Biochemist: The target is a DUF1311 domain-containing protein from Alphaproteobacteria.

Target sequence: MKRLAFLIAAMLATVTVAHAQQIPRYDAAAYCRQISDTGGGSAVVYNGCMDMEQNAYNKRKPQWPSLPAKTRAYCDSLARMGGGGSYTVLDGCIDMEIGAVGSTPALALEWQGTYL

Starting antibody Fv, with heavy (HC) and light (LC) chains each numbered sequentially: VH: QVQLTESGPGLVAPSQSLSITCTVSGFSPTSYADHWVRQPPGKGLEWLVVILSDDTKAYNSALKSRLSISKDNSKSQVFLKMNSLQTDDTAMYYCARGISMEYWGQGTTLTVSS VL: DIELTQSPATLSVTPGDSVSLSCRASQSVLGFLHWYQQKSHESPRLLIKYAKYLESGIPSRFSGSGSGTDFTLSINSVETEDFGMYFCQQVFSDSLTFGGGTKLEIK

Predicted starting complex, target first:
């Protein structure tokens, strides 16, 4: 009983840490459908948006656990403001928070300022 | 390593049709887009058409009535057809692969002359 | 169609200079803008996608910024292999368009 309770507690601790350390899951397809619909339902825009979301996700997924906890919480909240979330918005927010000098994140600022 | 090679007729008469082929070798494309772009001598780039992996197509709005694009995935080939050629269609014609045109062929020259 | 205006048309610099190339869109393209390099007698080469993402294999002296209608390609410490044409392209429509280009040449 004590060995099983210890193993369960250890598994719960690792699962909790893994969830806090994993990049959030967003509905990028729903986000990119909204972007495409703003432009009249263009399939080219939708596919470009999905590609951009994939690039942002690939960039930040391995870095996510090493970010400050406040940066993770703030940028996740900002990325979700339009609904299902956007990895491009997340990426832009992280760039600003960790001091990407001389560069304004183009998509993060544009999409933060534009409700779709 | 992805390589694209364009092949076409080189010289055609006005009012004829252009048919050019892009052959893609190397990486197997399952979700790529394929574009055609042209460049008149000494001038800039003009985008013509794209075919997406699901066969969705989009065309340069000024040229749409003269353009068609198709592909044969079993041969890794993309085809451009352009009707009603005029002398101002003389250009280098490129194929490019990827949503953002990450890979380009070396181009093939088309001269439209009587 | 969305028109892209590149400026200046020609930029003459000495190797080692830092430069900025401008691309202005006739309407917002959000961040759906790519940058290409074309050297003499070569095919275009993708440098930067979606305004700011450096393509694999492109030197870090290249960077992109901007959103909406105003975009910038920056080259820190121009090298001799950087001379050539630079084109922007919008991908925020079903009719994609290129800018007219900026020629980067040796002073």
């Amino acid at each position: 009983m004590k060995r099983l309770a210890f193993l369960i507690a250890a598994m719960l601790a690792t699962v909790t840490v893994a969830h806090a350390q994993q990049i959030p899951r967003y509905d990028a397809a729903a986000y990119c459908r909204q972007i495409s619909d703003t432009g009249g339902g263009s399939a080219v825009v939708y596919n470009g948006c999905m590609d951009m979301e994939q690039n942002a996700y690939n960039k930040r997924k391995p870095q996510w656990p090493s970010l400050p906890a406040k940066t993770r919480a703030y940028c996740d909240s900002l990325a979700r403001m339009g609904g299902g979330g956007s990895y491009t918005v997340l990426d832009g927010c992280i760039d600003m928070e960790i001091g990407a000098v001389g560069s304004t994140p183009a998509l993060a600022l544009e999409w933060q300022g534009t409700y779709l | 390593q992805v390589q694209l090679t364009e092949s076409g007729p080189g010289l055609v008469a006005p009012s004829q049709s252009l048919s050019i082929t892009c052959t893609v070798s190397g990486f197997s494309p399952t979700s790529y887009a394929d574009h055609w772009v042209r460049q008149p001598p000494g001038k800039g780039l003009e985008w013509l058409v794209v075919i997406l992996s699901d066969d969705t197509k989009a065309y340069n709005s000024a040229l749409k009535s003269r353009l068609s694009i198709s592909k044969d995935n079993s041969k890794s080939q993309v085809f451009l057809k352009m009707n009603s050629l005029q002398t101002d269609d003389t250009a280098m014609y490129y194929c490019a692969r990827g949503i953002s045109m990450e890979y380009w062929g070396q181009g093939t020259t088309l001269t439209v002359s009587s | 169609d969305i028109e892209l205006t590149q400026s200046p048309a020609t930029l003459s610099v000495t190797p080692g200079d830092s430069v900025s190339l401008s691309c202005r869109a006739s309407q917002s393209v959000l961040g759906f803008l790519h940058w290409y390099q074309q050297k003499s007698h070569e095919s275009p080469r993708l440098l930067i996608k979606y305004a700011k993402y450096l393509e694999s294999g492109i030197p870090s002296r290249f960077s992109g910024s901007g959103s909406g209608t105003d975009f910038t390609l920056s080259i820190n410490s121009v090298e001799t292999e950087d001379f050539g044409m630079y084109f922007c392209q919008q991908v925020f429509s079903d009719s994609l368009t290129f800018g007219g280009g900026t020629k980067l040449e040796i002073k």

Structural biologist: All the structures and binding outcomes here are computational predictions, and none has been measured.

Biochemist: The first trial is LC Phe32Leu, in CDR-L1. What happens?

Structural biologist: Predicted affinity decreases sharply. Phe32 lies against target Ile35, Gly48, Cys49, Met52 and Trp111, a largely nonpolar patch. With leucine the complex cannot be placed reliably, so its contacts are unknown. A smaller, branched side chain probably cannot replace the flat ring.

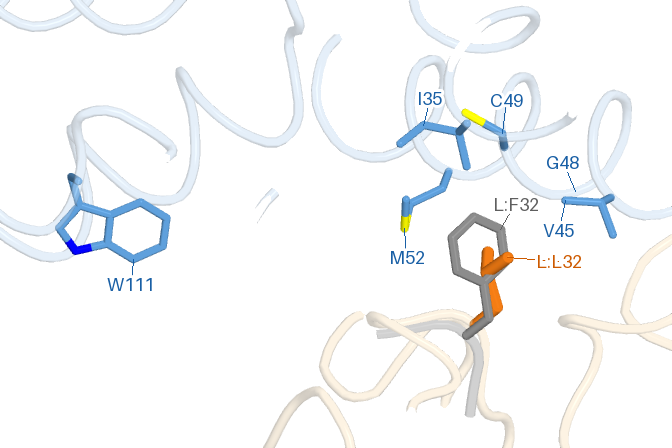
LC Phe32Leu near target Ile35, Gly48, Met52 and Trp111, with the old side chain gray, the new one orange and target residues blue. Only one of the repeated predictions is pictured each time, with dashes for its possible hydrogen bonds; some don't hold up in repeat predictions, and the text doesn't count them.

Biochemist: And LC Phe32Arg?

Structural biologist: Predicted binding is much weaker, again without a trustworthy binding mode. Arginine has the length, but would presumably bring a charge onto that nonpolar patch. The starting design remains the template.

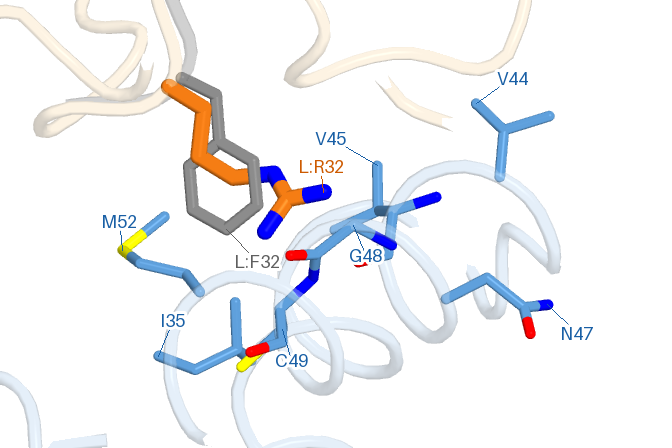
LC Phe32Arg, laid onto the earlier design's pose, near target Ile35, Gly48, Cys49 and Met52.

Biochemist: What about HC Ser100Arg, in CDR-H3?

Structural biologist: The calculation disfavors it. Serine only grazes target Asp51, whereas arginine rests against it and forms a salt bridge. HC Glu102 also stops sitting close to that like-charged aspartate. Both changes look attractive, but the pose shifts, and the rearrangement may cost more than the charge pairing returns.

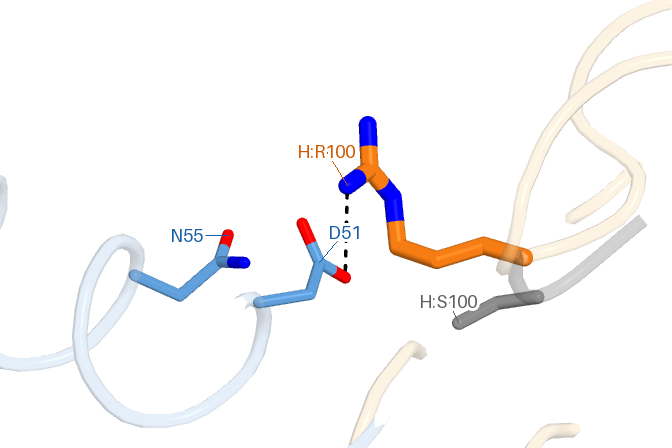
HC Ser100Arg beside target Asp51 and Asn55.

Biochemist: How does LC Leu30Ile fare, in CDR-L1?

Structural biologist: Predicted affinity is about unchanged. Leucine touches target Ile35 and Trp111, while isoleucine meets Leu116 instead. One hydrophobic contact seems to stand in for the others, and the template keeps leucine.

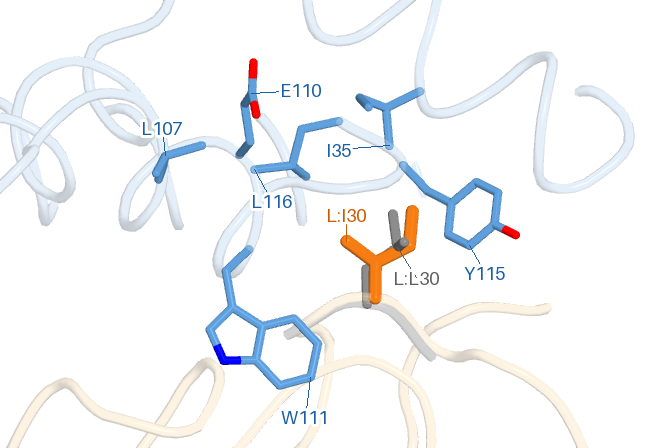
LC Leu30Ile near target Ile35, Trp111 and Leu116.

Biochemist: Next is HC Gly98Gln, in CDR-H3.

Structural biologist: Predicted affinity increases, and this becomes the template. Neither residue makes a lasting contact with the target, but neighboring HC Ile99 now reaches target Gly48, in addition to Asn47 and Asp51. Replacing a flexible glycine may steady the loop, though that is an inference.

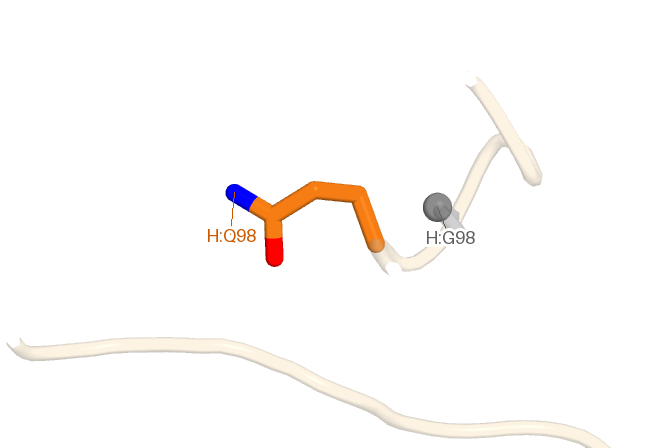
HC Gly98Gln, with no target residue close enough to be drawn.

Biochemist: What does LC Asp94Gln do in CDR-L3?

Structural biologist: It is predicted to be very harmful. Aspartate hydrogen-bonds to Ser42 in a target loop. Glutamine still touches that serine but loses the bond, and LC Leu30 loses target Ile35. The short carboxylate probably supplies a geometry that the longer, neutral amide cannot match.

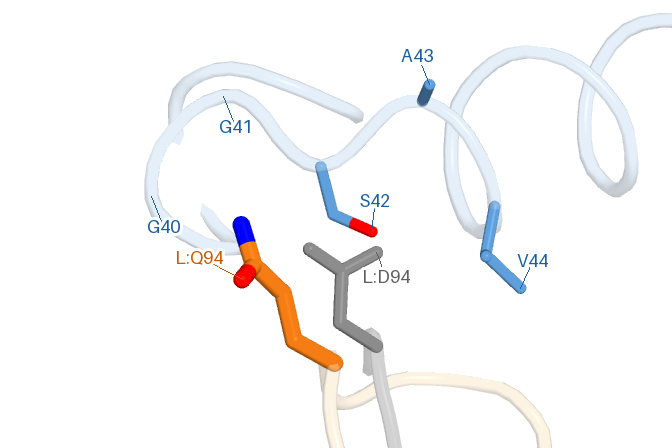
LC Asp94Gln beside target Ser42, Ala43 and Val44.

Biochemist: And LC Val91Ala, in the same loop?

Structural biologist: The calculation favors it, so alanine joins Gln98 in the template. Both valine and alanine merely brush target Val45, and the contacts do not explain the gain.

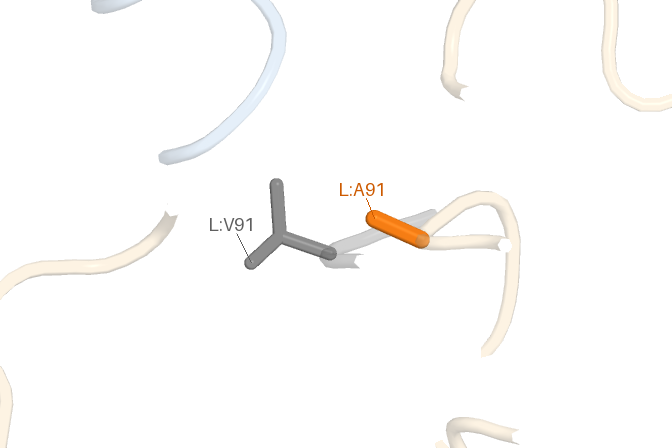
LC Val91Ala, with no target residue near enough to be shown.

Biochemist: Back in CDR-L1, what comes of LC Gly31Leu?

Structural biologist: Predicted binding is stronger, and the mutation is carried forward. Glycine hardly reaches target Met52, whereas leucine nestles against both Met52 and Trp111. LC Lys49, a framework residue, also gains a salt bridge to target Asp51. Covering those two hydrophobic side chains is a plausible source of the benefit.

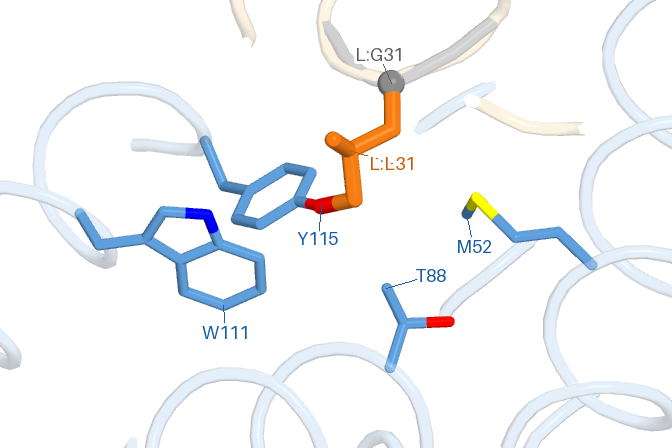
LC Gly31Leu near target Met52 and Trp111, with the old binder laid onto the new pose.

Biochemist: With that template, how does LC Phe32Trp do?

Structural biologist: Predicted affinity is far lower. Tryptophan keeps target Gly48, Cys49 and Met52 but loses Ile35. Three other contacts go too: LC Leu30 with target Ile35, LC Tyr50 with Gly48, and LC Phe92 with Thr38. HC Thr56 picks up target Ala43, but the larger ring appears to disturb the fit around it.

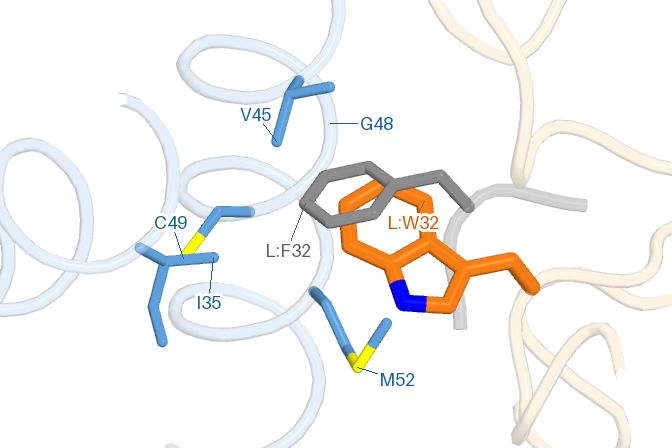
LC Phe32Trp near target Ile35, Gly48, Cys49 and Met52.

Biochemist: What about HC Ser28Thr, in CDR-H1?

Structural biologist: It is predicted to be harmless, with no real gain. Neither residue engages the target consistently, so the extra methyl group has little to act on. Serine stays.

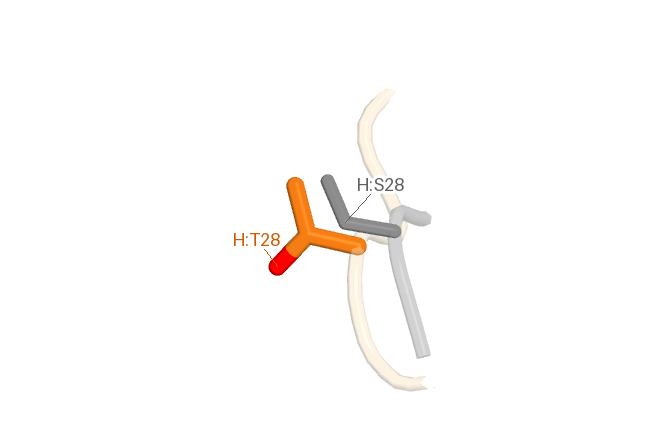
HC Ser28Thr, with no target residue within drawing range.

Biochemist: Now LC Tyr50Asp, in CDR-L2.

Structural biologist: The calculation strongly disfavors it. Tyrosine lies against target Gly48, Asp51 and Met52, and hydrogen-bonds to both Asp51 and the Gly48 backbone. Aspartate retains only the Met52 packing and puts a negative charge near Asp51. LC Tyr53 also loses target Asn55 and Lys59, and HC Leu52 loses Ala43. New contacts with target Val44 and Glu110 evidently do not compensate.

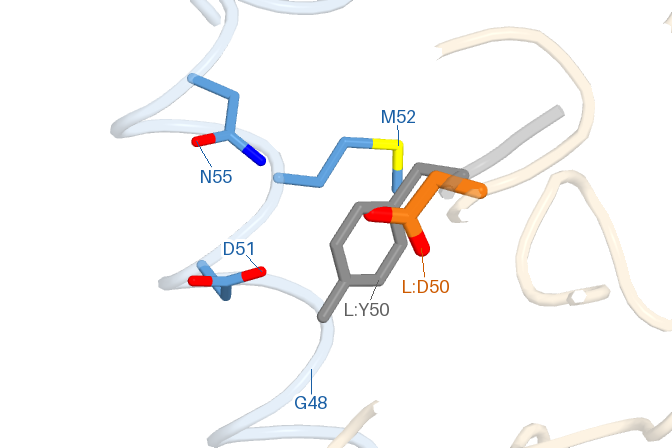
LC Tyr50Asp beside target Gly48, Asp51 and Met52.

Biochemist: And the neutral counterpart, LC Tyr50Asn?

Structural biologist: Predicted binding is weaker, though the drop is smaller than with aspartate. Asparagine also keeps only target Met52, with neither hydrogen bond. HC Ile99 gains target Val44, while the Ala43 and Lys59 contacts again disappear. The pair suggests that losing the ring and its bonds is costly, and that charge repulsion adds to the cost.

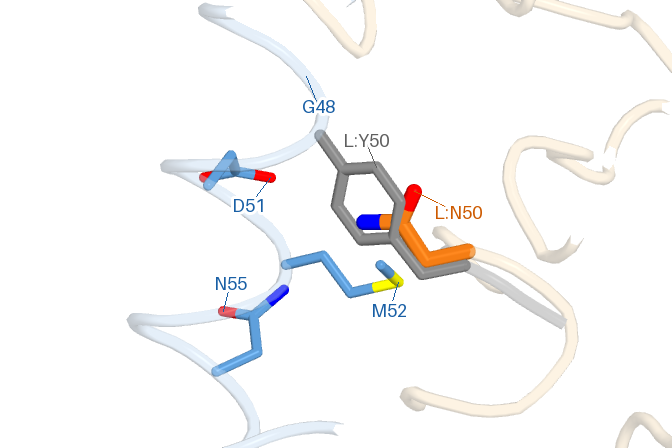
LC Tyr50Asn beside target Gly48, Asp51 and Met52.

Biochemist: What is the result for LC Asp94His?

Structural biologist: Predicted affinity decreases, although less than with glutamine on the earlier template. Histidine touches target Ser42 without hydrogen-bonding to it, and HC Ile99 gains target Val44. Both replacements lose the same bond, which suggests that simply touching the serine is not enough.

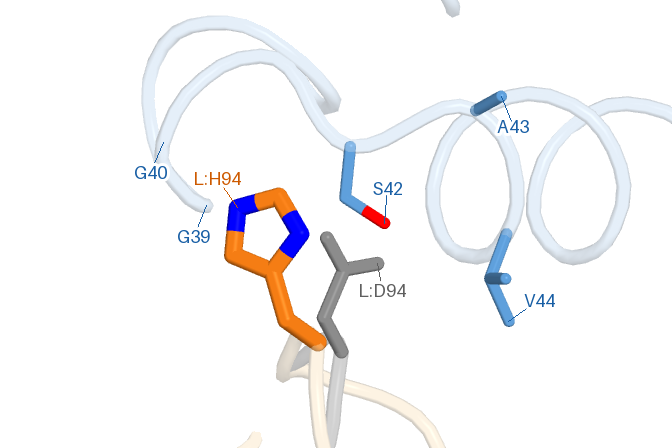
LC Asp94His near target Ser42, Ala43 and Val44.

Biochemist: How about LC Phe32Tyr?

Structural biologist: That is predicted to be harmful. The ring still meets target Ile35, Gly48, Cys49 and Met52, while LC Lys49 trades its salt bridge to target Asp51 for a hydrogen bond to Asn55. The added hydroxyl gains no hydrogen bond to the target and may sit poorly on this nonpolar surface.

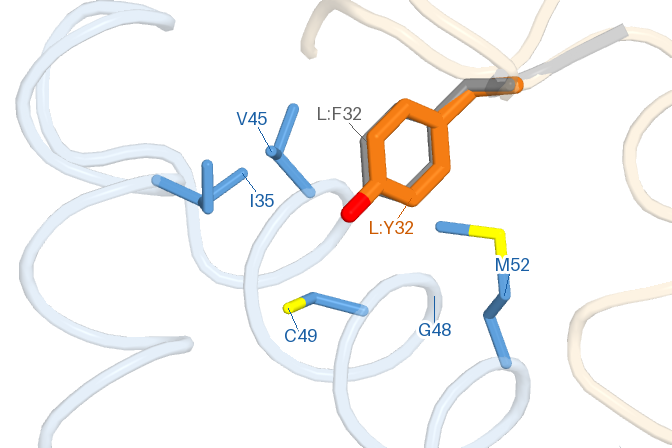
LC Phe32Tyr near target Ile35, Gly48, Cys49 and Met52.

Biochemist: What happens with LC Tyr50Trp?

Structural biologist: Predicted binding is about as strong as before. Tryptophan preserves the packing against target Gly48, Asp51 and Met52, and the hydrogen bond to Asp51. The bond to the Gly48 backbone and the LC Lys49 salt bridge both go, so neither seems indispensable. An aromatic ring with a hydrogen-bond donor appears sufficient, and the template keeps tyrosine.

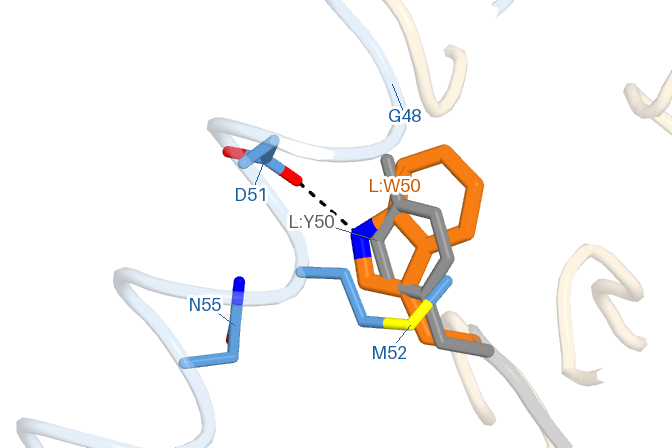
LC Tyr50Trp beside target Gly48, Asp51 and Met52.

Biochemist: And LC Ser93Glu, in CDR-L3?

Structural biologist: The calculation is essentially indifferent. Serine and glutamate both skim target Ser42, Val44 and Val45, and the new charge finds no partner there. The mutation is not adopted.

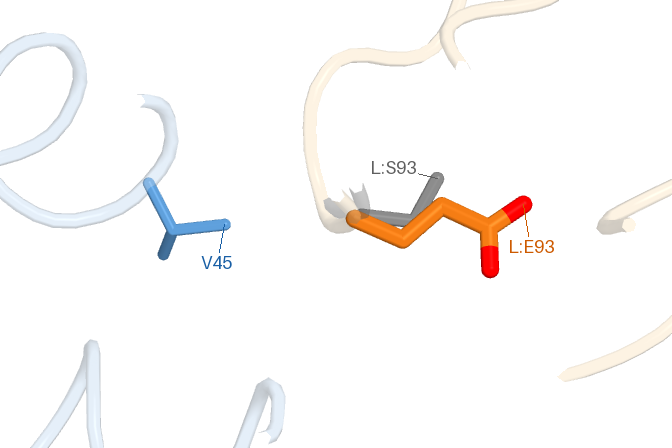
LC Ser93Glu near target Val45.

Biochemist: What about LC Ser93Ala?

Structural biologist: Predicted affinity is lower. Alanine loses even the light contacts with target Ser42, Val44 and Val45. Since glutamate is tolerated, a polar group or a little more reach may matter, but such faint contacts make that uncertain.

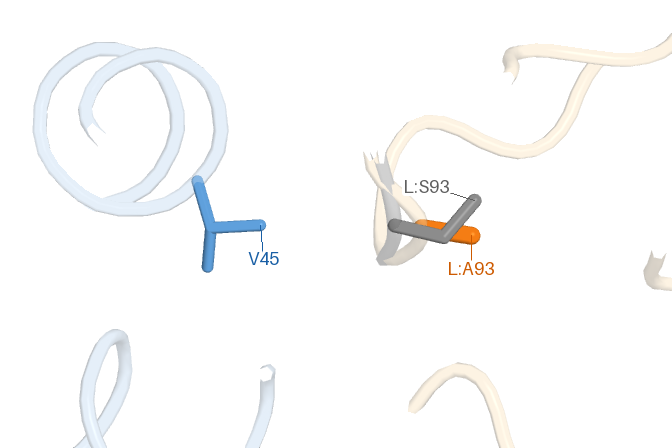
LC Ser93Ala near target Val45.

Biochemist: How does LC Leu31Met compare with the template?

Structural biologist: Predicted affinity hardly changes. Methionine gives up leucine's contacts with target Met52 and Trp111 and settles against Thr88. The position seems to accept either hydrophobic side chain, so leucine stays.

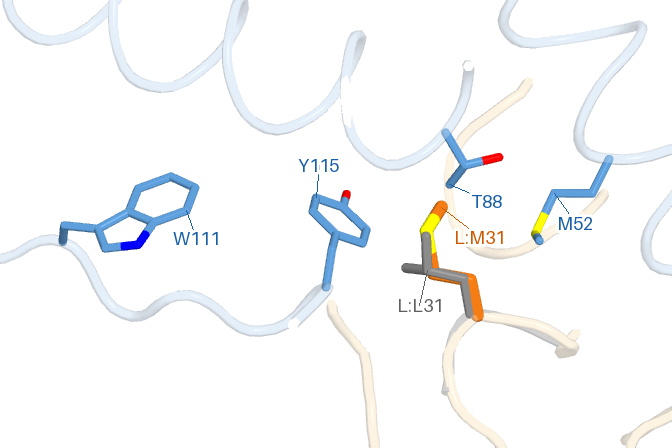
LC Leu31Met near target Met52, Thr88 and Trp111.

Biochemist: Which design comes out best overall?

Structural biologist: The one carrying HC Gly98Gln, LC Val91Ala and LC Gly31Leu. Its predicted binding is much stronger than that of the starting design, and its interface is modelled with confidence.

Final sequence: VH: QVQLTESGPGLVAPSQSLSITCTVSGFSPTSYADHWVRQPPGKGLEWLVVILSDDTKAYNSALKSRLSISKDNSKSQVFLKMNSLQTDDTAMYYCARQISMEYWGQGTTLTVSS VL: DIELTQSPATLSVTPGDSVSLSCRASQSVLLFLHWYQQKSHESPRLLIKYAKYLESGIPSRFSGSGSGTDFTLSINSVETEDFGMYFCQQAFSDSLTFGGGTKLEIK

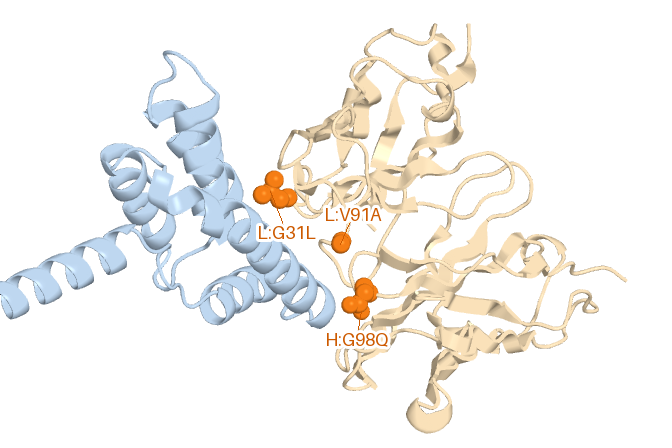
The whole final complex, with the target pale blue, the binder pale orange and the side chains that differ from the start as orange spheres.

Biochemist: So what does this target want from a binder?

Structural biologist: The predictions favor a close fit, mostly by the LC, to the helical surface around target Gly48, Asp51 and Met52. They prefer phenylalanine at LC 32 to every replacement tried, an aromatic hydrogen-bond donor such as tyrosine or tryptophan at LC 50, and aspartate at LC 94 to bond with target Ser42. Hydrophobic side chains suit LC 30 and 31. Away from close contact, they favor glutamine over glycine at HC 98 and alanine over valine at LC 91.

The modelled interface also includes LC Lys52 pairing with target Asp91 and Asp95, LC Tyr53 hydrogen-bonding to Asp91, and nonpolar contacts from LC Phe92, HC Leu52 and HC Ile99, though no trial mutates these.

The predictions argue against changing the size or polarity of LC Phe32, placing a short polar or especially an acidic residue at LC 50, giving up the bond to target Ser42, or trimming LC Ser93 to alanine. They also disfavor arginine at HC 100, where a new salt bridge comes with a shifted pose.